# Side-chain swaps in a minibinder against a type III secretion chaperone

The target is a type III secretion system chaperone from Alcaligenaceae.

Target sequence: MDAYSLIELFGKESCINLSLGESGTVDLVFENGVTLTLEHDDPQDLLHCYVVLGRIPVEDGRRLTVYGDLLEANLFGHETDGATLGVDKHTGEVLLSWRLELLDANVSLLRNIVQKMVNVAVVWREYLGTVDRGDVKAPKISTKKEAPAGRAVPQGYDERPHGGSMRA

Starting binder: QSLNLKPLGSNDIVAINAMGTEEAEDGSLPVRVYRDNDPSDGEVYILSAEEAEALHISARLPLARRKLREAEEAQ

Predicted structure:
């Protein structure tokens, strides 16, 4: 399916006039603080779906441990629900990604991929945060949930029920 | 591993397009924000540099295309 048509149809499920914009990208911001980017790769006929999870630790021992954990999680996709974990060596950022071939794509498949990635991303973001601080004791408990700035809270914000649940 | 799925495809998804190709000098970024169940053209907000970084939103060259180009040069 054409990338722009796919994104438009995906937005219609949420009654949003969604587009990739001039850069061929759109950022989806979820209430749990995950930002998922959809990026059109026209030369390869792909839609890249990705989330920046955090940064690789600076300390060598922790970094080695995290590399091992990332590699193990990718093995058969068992800790990523089919997505891929990777490291951008230029920035030190850890990403969760999915290469969606547009030839095989439809809205139902894209929705399923996005759902899986958002759920997996929360787990790995918390893991990386804990390791980066070097403290494996009980996780810090956030007493405050900030609405993501990307989920705009304009004048007249109301709390509407989120739509139907999807179960794996 | 059991993943706790949140409602996705709900009307709560917010989408963002960065406006323009560069951040301002102070790192702020004008964006167009789309709210779920709102078919309008979206609303313009100005994200601070901290907000844009926290959300991993940038006006710069899209990340996947940059990484692909770098890999081709390494071959």
């Amino acid at each position: 399916m054409d990338a722009y048509s796919l994104i438009e149809l995906f937005g219609k499920e949420s009654c949003i006039n969604l587009s990739l914009g001039e850069s061929g990208t759109v950022d989806l911001v979820f209430e749990n603080g995950v930002t998922l980017t959809l990026e059109h790769d026209d030369p390869q006929d792909l839609l890249h779906c990705y989330v920046v999870l955090g940064r690789i630790p600076v300390e060598d021992g922790r970094r080695l441990t995290v590399y091992g954990d990332l590699l193990e999680a990718n093995l058969f996709g068992h800790e990523t629900d089919g997505a891929t974990l990777g490291v951008d060596k230029h920035t030190g950022e850890v990403l969760l990604s999915w290469r969606l071939e547009l030839l095989d794509a439809n809205v139902s498949l894209l929705r399923n991929i996005v759902q899986k990635m958002v759920n997996v991303a929360v787990v790995w973001r918390e893991y990386l945060g804990t390791v980066d601080r070097g403290d494996v004791k009980a996780p810090k408990i956030s007493t405050k949930k900030e609405a993501p700035a990307g989920r705009a809270v304009p004048q007249g914000y109301d709390e509407r029920p989120h739509g139907g649940s999807m179960r794996a | 591993q059991s993943l706790n799925l949140k409602p996705l495809g709900s009307n709560d998804i917010v989408a963002i397009n960065a406006m323009g190709t560069e951040e301002a000098e102070d790192g702020s970024l004008p964006v167009r924000v789309y709210r779920d169940n709102d078919p309008s053209d979206g609303e313009v907000y100005i994200l601070s540099a901290e907000e844009a970084e926290a959300l991993h939103i940038s006006a710069r060259l899209p990340l996947a295309r940059r990484k692909l180009r770098e890999a081709e040069e390494a071959q």

All structures and binding changes here are computed predictions, unconfirmed by measurement.

## The pairing strand and nearby loops

Round 1 puts aspartate in place of the binder's Asn17, which hydrogen-bonds to the backbone of target Ser19 and Thr25. The swap is predicted to be unfavorable for binding, so the starting design remains the template, the best so far, on which each round builds. No reliable pose emerges, but aspartate lacks the amide donor those bonds probably need.

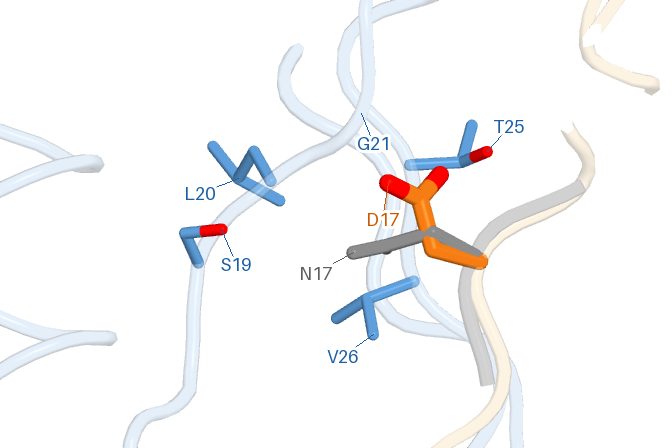
Aspartate in place of Asn17 near target Ser19 and Thr25, with the old side chain gray, the new orange and target residues blue. Throughout, dashed lines are the polar contacts of just the one model drawn; the discussion ignores those that don't recur across predictions.

Round 2 tries serine in place of Asp36, a loop residue resting against target Ile16. The predicted verdict is improved binding, and this becomes the template. The pose shifts, with Ser36 only grazing target Ser14, Cys15 and Ile16. Removing a charge beside a hydrophobic side chain may be what helps.

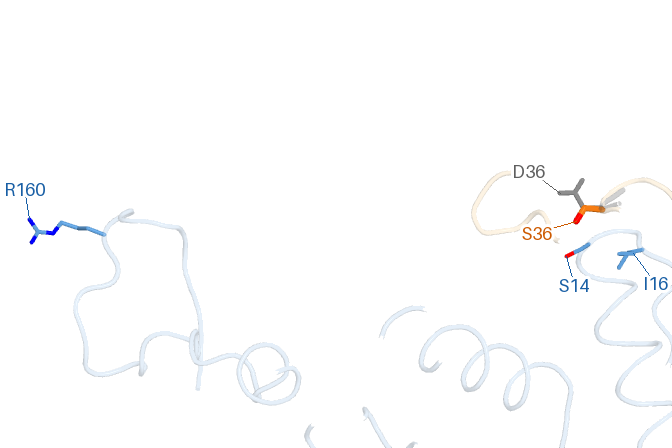
Serine in place of Asp36, near target Ser14 and Ile16.

Round 3 combines tyrosine in place of Ala15 with valine in place of Pro39. The strand alanine lightly touches target Ile16, Leu18 and Val26 through Leu28; the loop proline skims target Cys15 and Asn17. Versus the template, the pair is predicted to bind far worse. Without a dependable pose, crowding by tyrosine is only a guess.

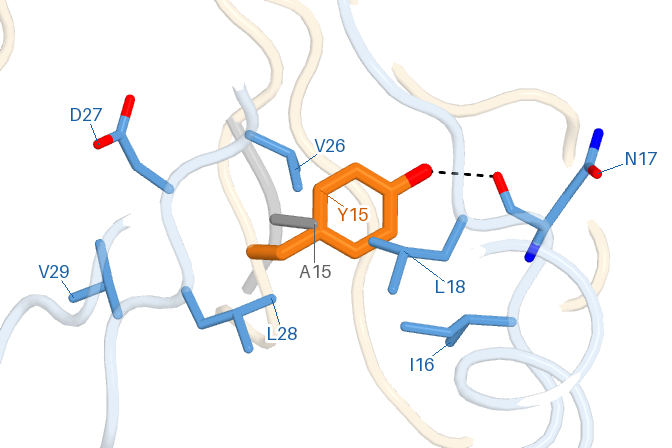
Tyrosine in place of Ala15, near target Leu18, Val26 and Leu28.

Round 4 puts phenylalanine in place of Ile13, a loop residue against target Ile16 and Phe30. After the swap, predicted affinity is higher, and the template takes it on. Phe13 keeps both contacts and adds target Phe10, Ser14 and Leu28, suggesting that the ring fills this largely hydrophobic patch better.

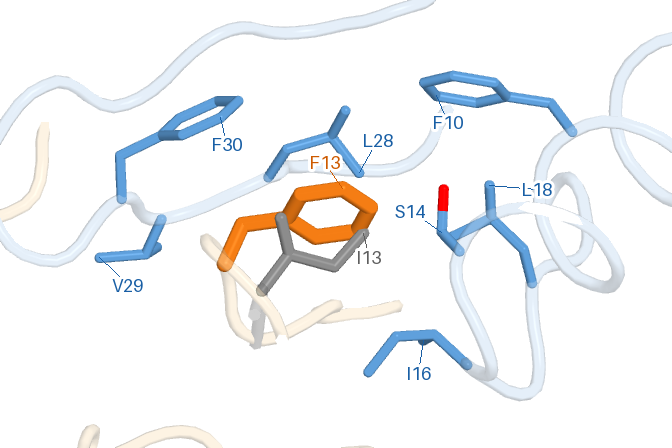
Phenylalanine in place of Ile13, near target Phe10, Leu28 and Phe30.

Round 5 tries glutamine in place of Asn17, the partner of target Ser19 and Thr25, and threonine in place of Ala59, which has no lasting contact. The swaps are expected to leave the binder holding less tightly. Gln17 makes the same backbone bonds and Thr59 stays clear, so the contacts do not explain the loss.

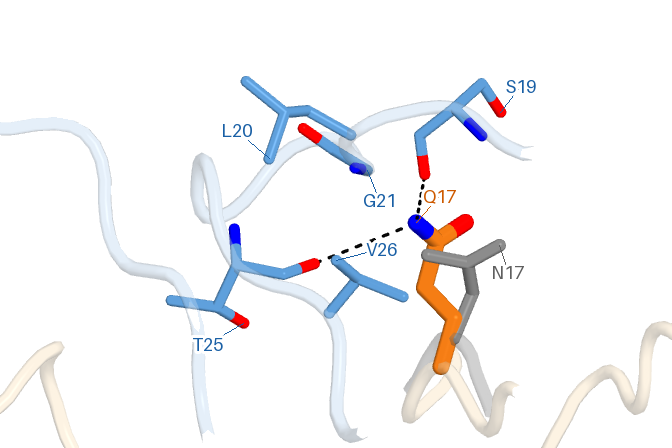
Glutamine in place of Asn17, near target Ser19 and Thr25.

## The second helix and the strands

Round 6 puts tryptophan in place of Arg66, a second-helix residue with no stable target contact in this template. The variant is predicted to bind about as tightly and is set aside. Trp66 merely brushes target Asp88, apparently burying little of its ring.

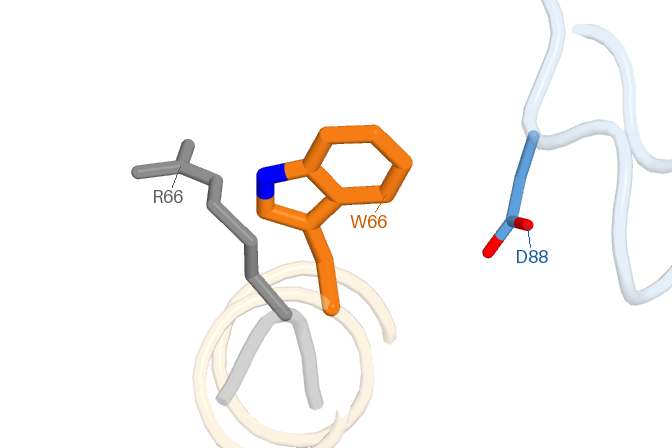
Tryptophan in place of Arg66, near target Asp88.

Round 7 has asparagine in place of Tyr34, leucine in place of Arg35 and tyrosine in place of Ala59. Tyr34, on the second strand, lies against target Asn17; Arg35 grazes target Ile16; Ala59 has no regular partner. The set is predicted to be strongly unfavorable. The pose shifts, none of the new residues holds a contact, and binder Asn37 loses its backbone bond to target Cys15. Losing the Tyr34 ring may contribute.

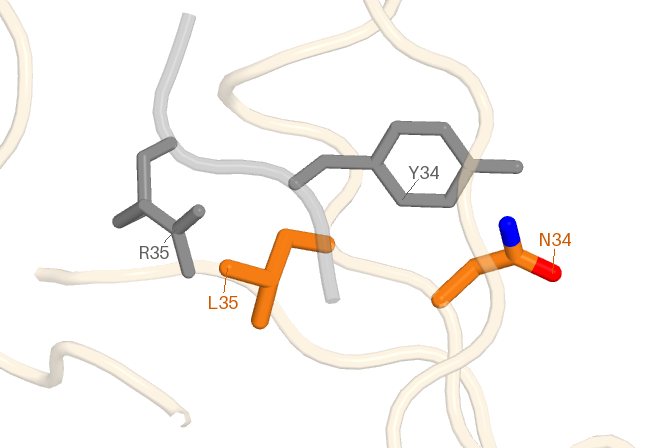
Asparagine in place of Tyr34 and leucine in place of Arg35, with the old binder laid onto the new pose.

Round 8 pairs serine in place of Phe13, which fills the patch around target Phe30, with tryptophan in place of Ile57, a loop residue against target Asp27. The computed verdict is much worse binding. No trustworthy pose results; an emptied patch, an oversized tryptophan or both could be responsible.

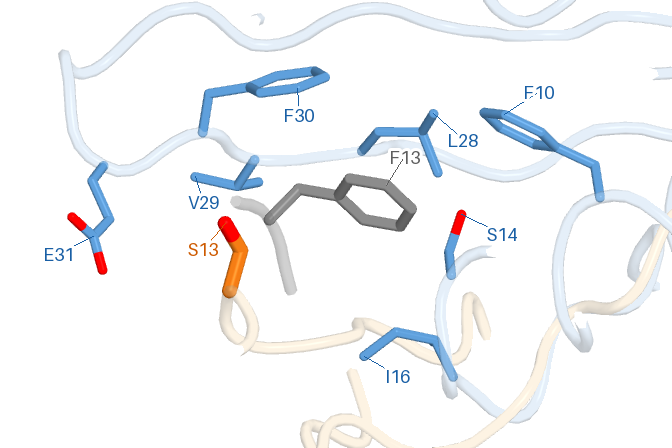
Serine in place of Phe13, laid onto the earlier pose near target Phe10 and Phe30.

Round 9 brings isoleucine in place of Ala15, glutamate in place of Arg69 and aspartate in place of Glu73. Ala15 skims the target around Leu18 and Val26, while the two helix residues lack steady contacts. Versus the template, modelled binding is far worse. The pose shifts, binder Asn17 loses its bond to target Thr25, and binder Glu70 sits near target Asp88. Both strand crowding and charge repulsion are plausible.

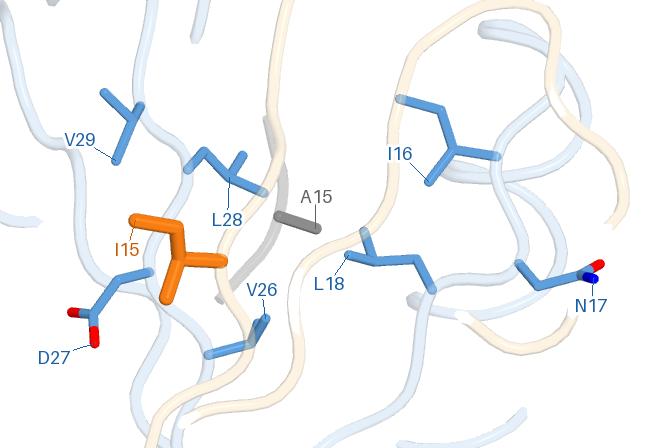
Isoleucine in place of Ala15, near target Val26, Asp27 and Leu28.

Round 10 puts histidine in place of Leu63, a helix residue just touching target Glu39. Afterward, predicted affinity is lower. Yet His63 meets target Tyr50 and Leu95 and hydrogen-bonds to target Glu39 and Glu93. Burying a polar ring may cost more than it returns, and binder Glu70 again approaches the like-charged target Asp88.

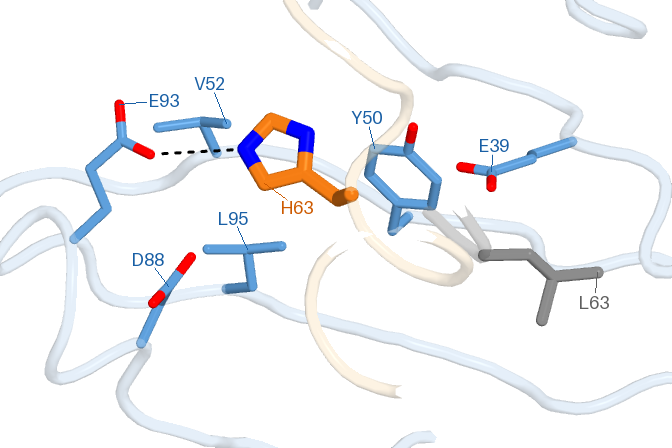
Histidine in place of Leu63 near target Tyr50 and Glu93, with the old binder laid onto the new pose.

## The flanking loops

Round 11 tries proline in place of Ser36, whose backbone bonds to target Asn17, and glycine in place of Leu61, a loop residue without a steady partner. The pair is expected to leave the binder holding more tightly, and both swaps join the template. Pro36, Ala15 and Tyr34 of the binder now press on target Ile16, while Gly61 grazes target Tyr50. Better packing or a freer turn before the helix could explain the gain.

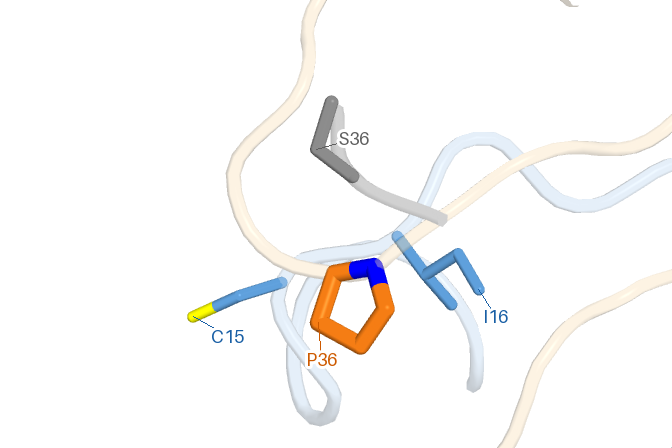
Proline in place of Ser36, near target Cys15 and Ile16.

Round 12 puts phenylalanine in place of Leu8, a loop residue resting on target Glu31. This variant is predicted to bind about as tightly as the template, which stands. Phe8 only brushes that glutamate, which probably offers a ring little.

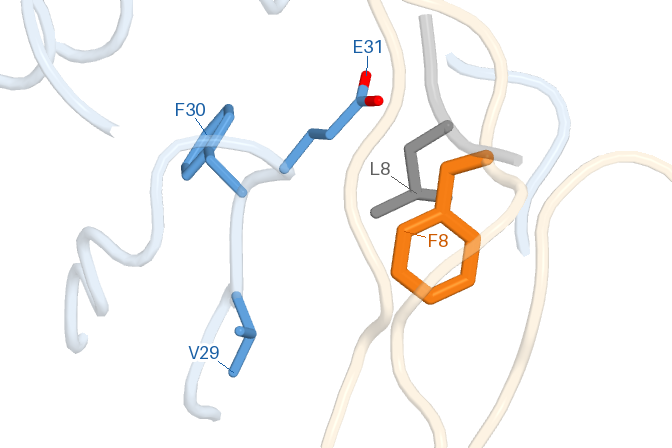
Phenylalanine in place of Leu8, near target Glu31.

Round 13 has phenylalanine in place of Asn11, methionine in place of Asn17 and proline in place of Ala64. Asn11 grazes target Phe30 and Gln115, Asn17 bonds to target Ser19 and Thr25, and Ala64 skims target Glu39. The combination is predicted to be unfavorable. All three newcomers pack against the target, Met17 along its Ser19 to Gly21, but the asparagine's hydrogen bonds vanish. Added packing may not repay that loss.

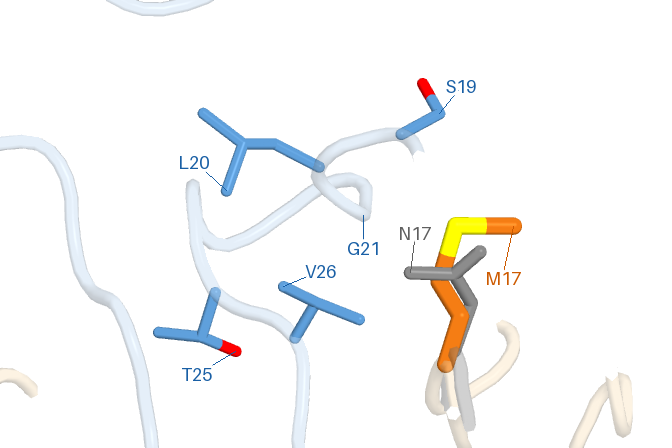
Methionine in place of Asn17, near target Ser19, Leu20 and Gly21.

## The helix face and its surroundings

Round 14 brings tyrosine in place of Ser10, asparagine in place of His56 and arginine in place of Pro62. In the loops, Ser10 grazes target Glu31 and His56 rests on target Val52; in the helix, Pro62 meets target Tyr50 and Leu95. The predicted verdict is improved binding, and all three enter the template.

Tyr10 reaches target Gly150 and Arg151, while Asn56 stays on target Val52. Arg62 lies across target Tyr50, Val52 and Leu95, makes backbone hydrogen bonds with target Glu39 and Tyr50, and forms a salt bridge with target Glu93. Its long stem and positive tip seem suited to hydrophobic surface edged by acid, though no swap can be credited alone.

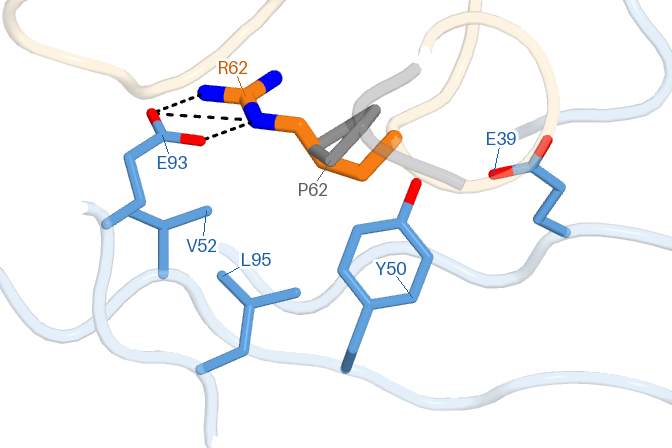
Arginine in place of Pro62, near target Tyr50, Glu93 and Leu95.

Round 15 tries alanine in place of Asp38, phenylalanine in place of Leu63 and methionine in place of Ala64. Asp38 brushes target Asn17. Both helix residues bond through their backbones to target Glu39, and Leu63 also meets target Asp41 and His48. Versus the template, the variant is predicted to bind about equally well and is not kept. The backbone bonds persist, probably because they depend little on these side chains.

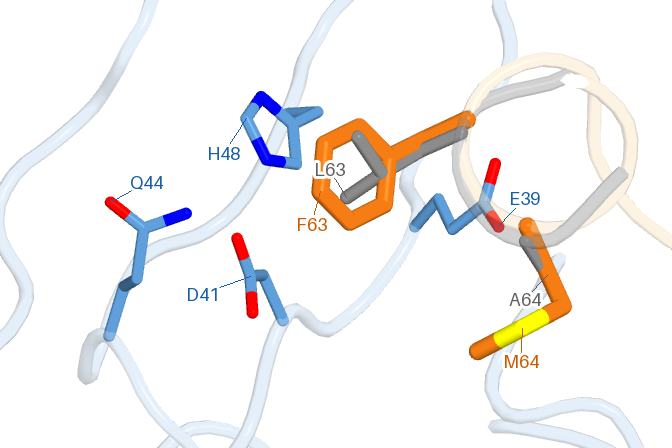
Phenylalanine in place of Leu63 and methionine in place of Ala64, near target Glu39 and His48.

Round 16 pairs phenylalanine in place of Leu63 with valine in place of Leu55, a first-helix residue whose backbone bonds to target Thr35. After these swaps, predicted affinity is about the same, and the template stands. Val55 keeps the bond, suggesting that a shorter side chain suffices.

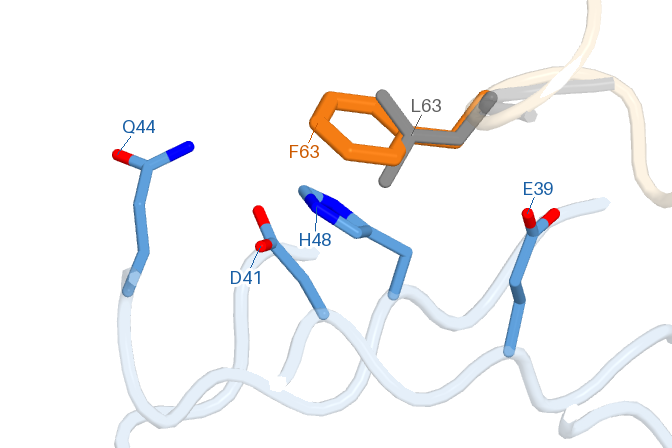
Phenylalanine in place of Leu63, near target Asp41 and His48.

Round 17 has leucine in place of Ala15, histidine in place of Asp38 and lysine in place of Arg69. Ala15 rests on target Ile16, Asp38 grazes target Asn17, and Arg69 now pairs with target Asp88 and touches target His90. The swaps are expected to leave the binder holding less tightly. Leu15 reaches target Leu18, Val26 and Leu28, but binder Phe13 loses target Ser14 and Ile16, and Lys69 lacks the salt bridge. Bulk at position 15 may push its neighbors away.

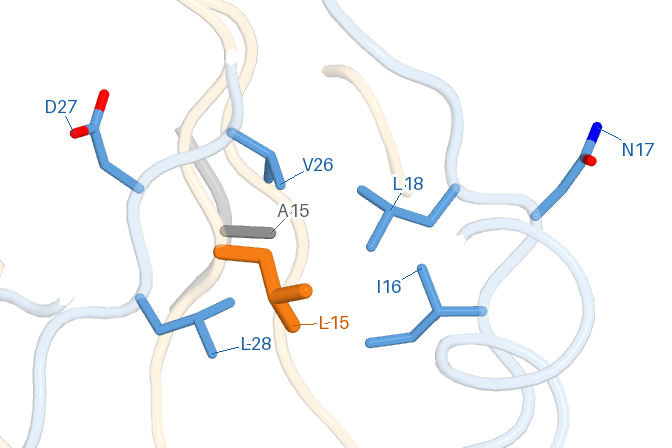
Leucine in place of Ala15, near target Leu18, Val26 and Leu28.

Round 18 isolates phenylalanine in place of Leu63, which lies against target Glu39, Asp41 and His48. The variant is predicted to bind about as tightly as the template and is not carried forward. Phe63 touches the same residues, so the ring seems to add nothing.

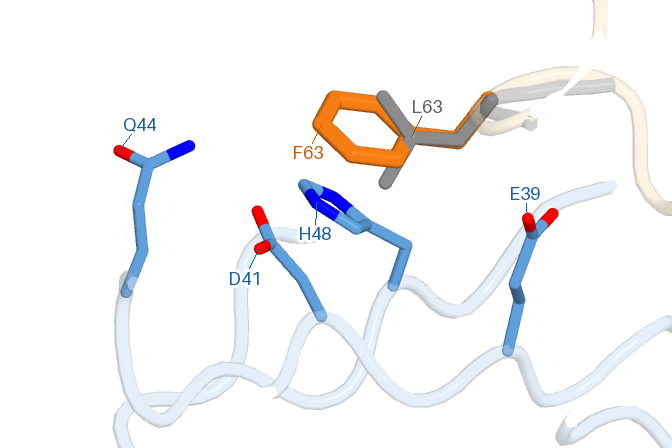
Phenylalanine in place of Leu63, near target Glu39, Asp41 and His48.

## The whole interface

The best design is the round 14 template, predicted to bind far better than the start, with a confidently modelled interface. It carries Tyr10, Phe13, Pro36, Asn56, Gly61 and Arg62.

Final binder: QSLNLKPLGYNDFVAINAMGTEEAEDGSLPVRVYRPNDPSDGEVYILSAEEAEALNISARGRLARRKLREAEEAQ

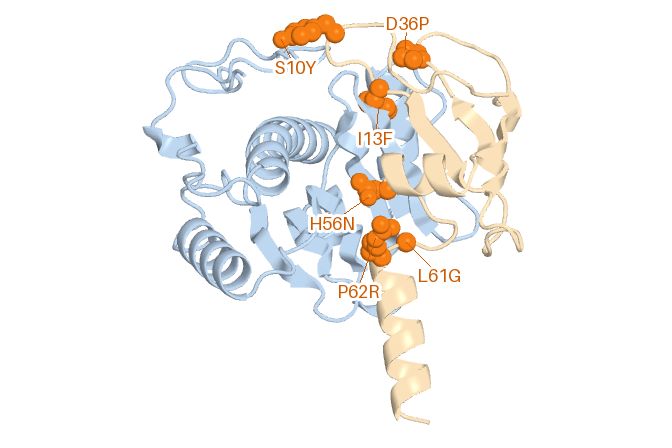
The final complex, with the target pale blue, the binder pale orange and side chains that differ from the start as orange spheres.

The predictions favor a binder strand whose Val14 and Ile16 pair with the backbone of target Val29 and Asp27. Around it, they favor an aromatic ring at binder position 13, a small residue at 15, asparagine at 17 and an uncharged residue at 36, with Tyr34 retained. Along the helix, they favor backbone bonds to target Glu39, leucine or phenylalanine at binder position 63, and arginines at 62 and 69 facing target Glu93 and Asp88.

They disfavor bulk at binder position 15, replacing its Asn17, a small polar residue at 13, histidine at 63 and acidic side chains near target Asp88. Several of these preferences, including those at 15, 34, 62 and 69, rest on combined swaps and are less certain.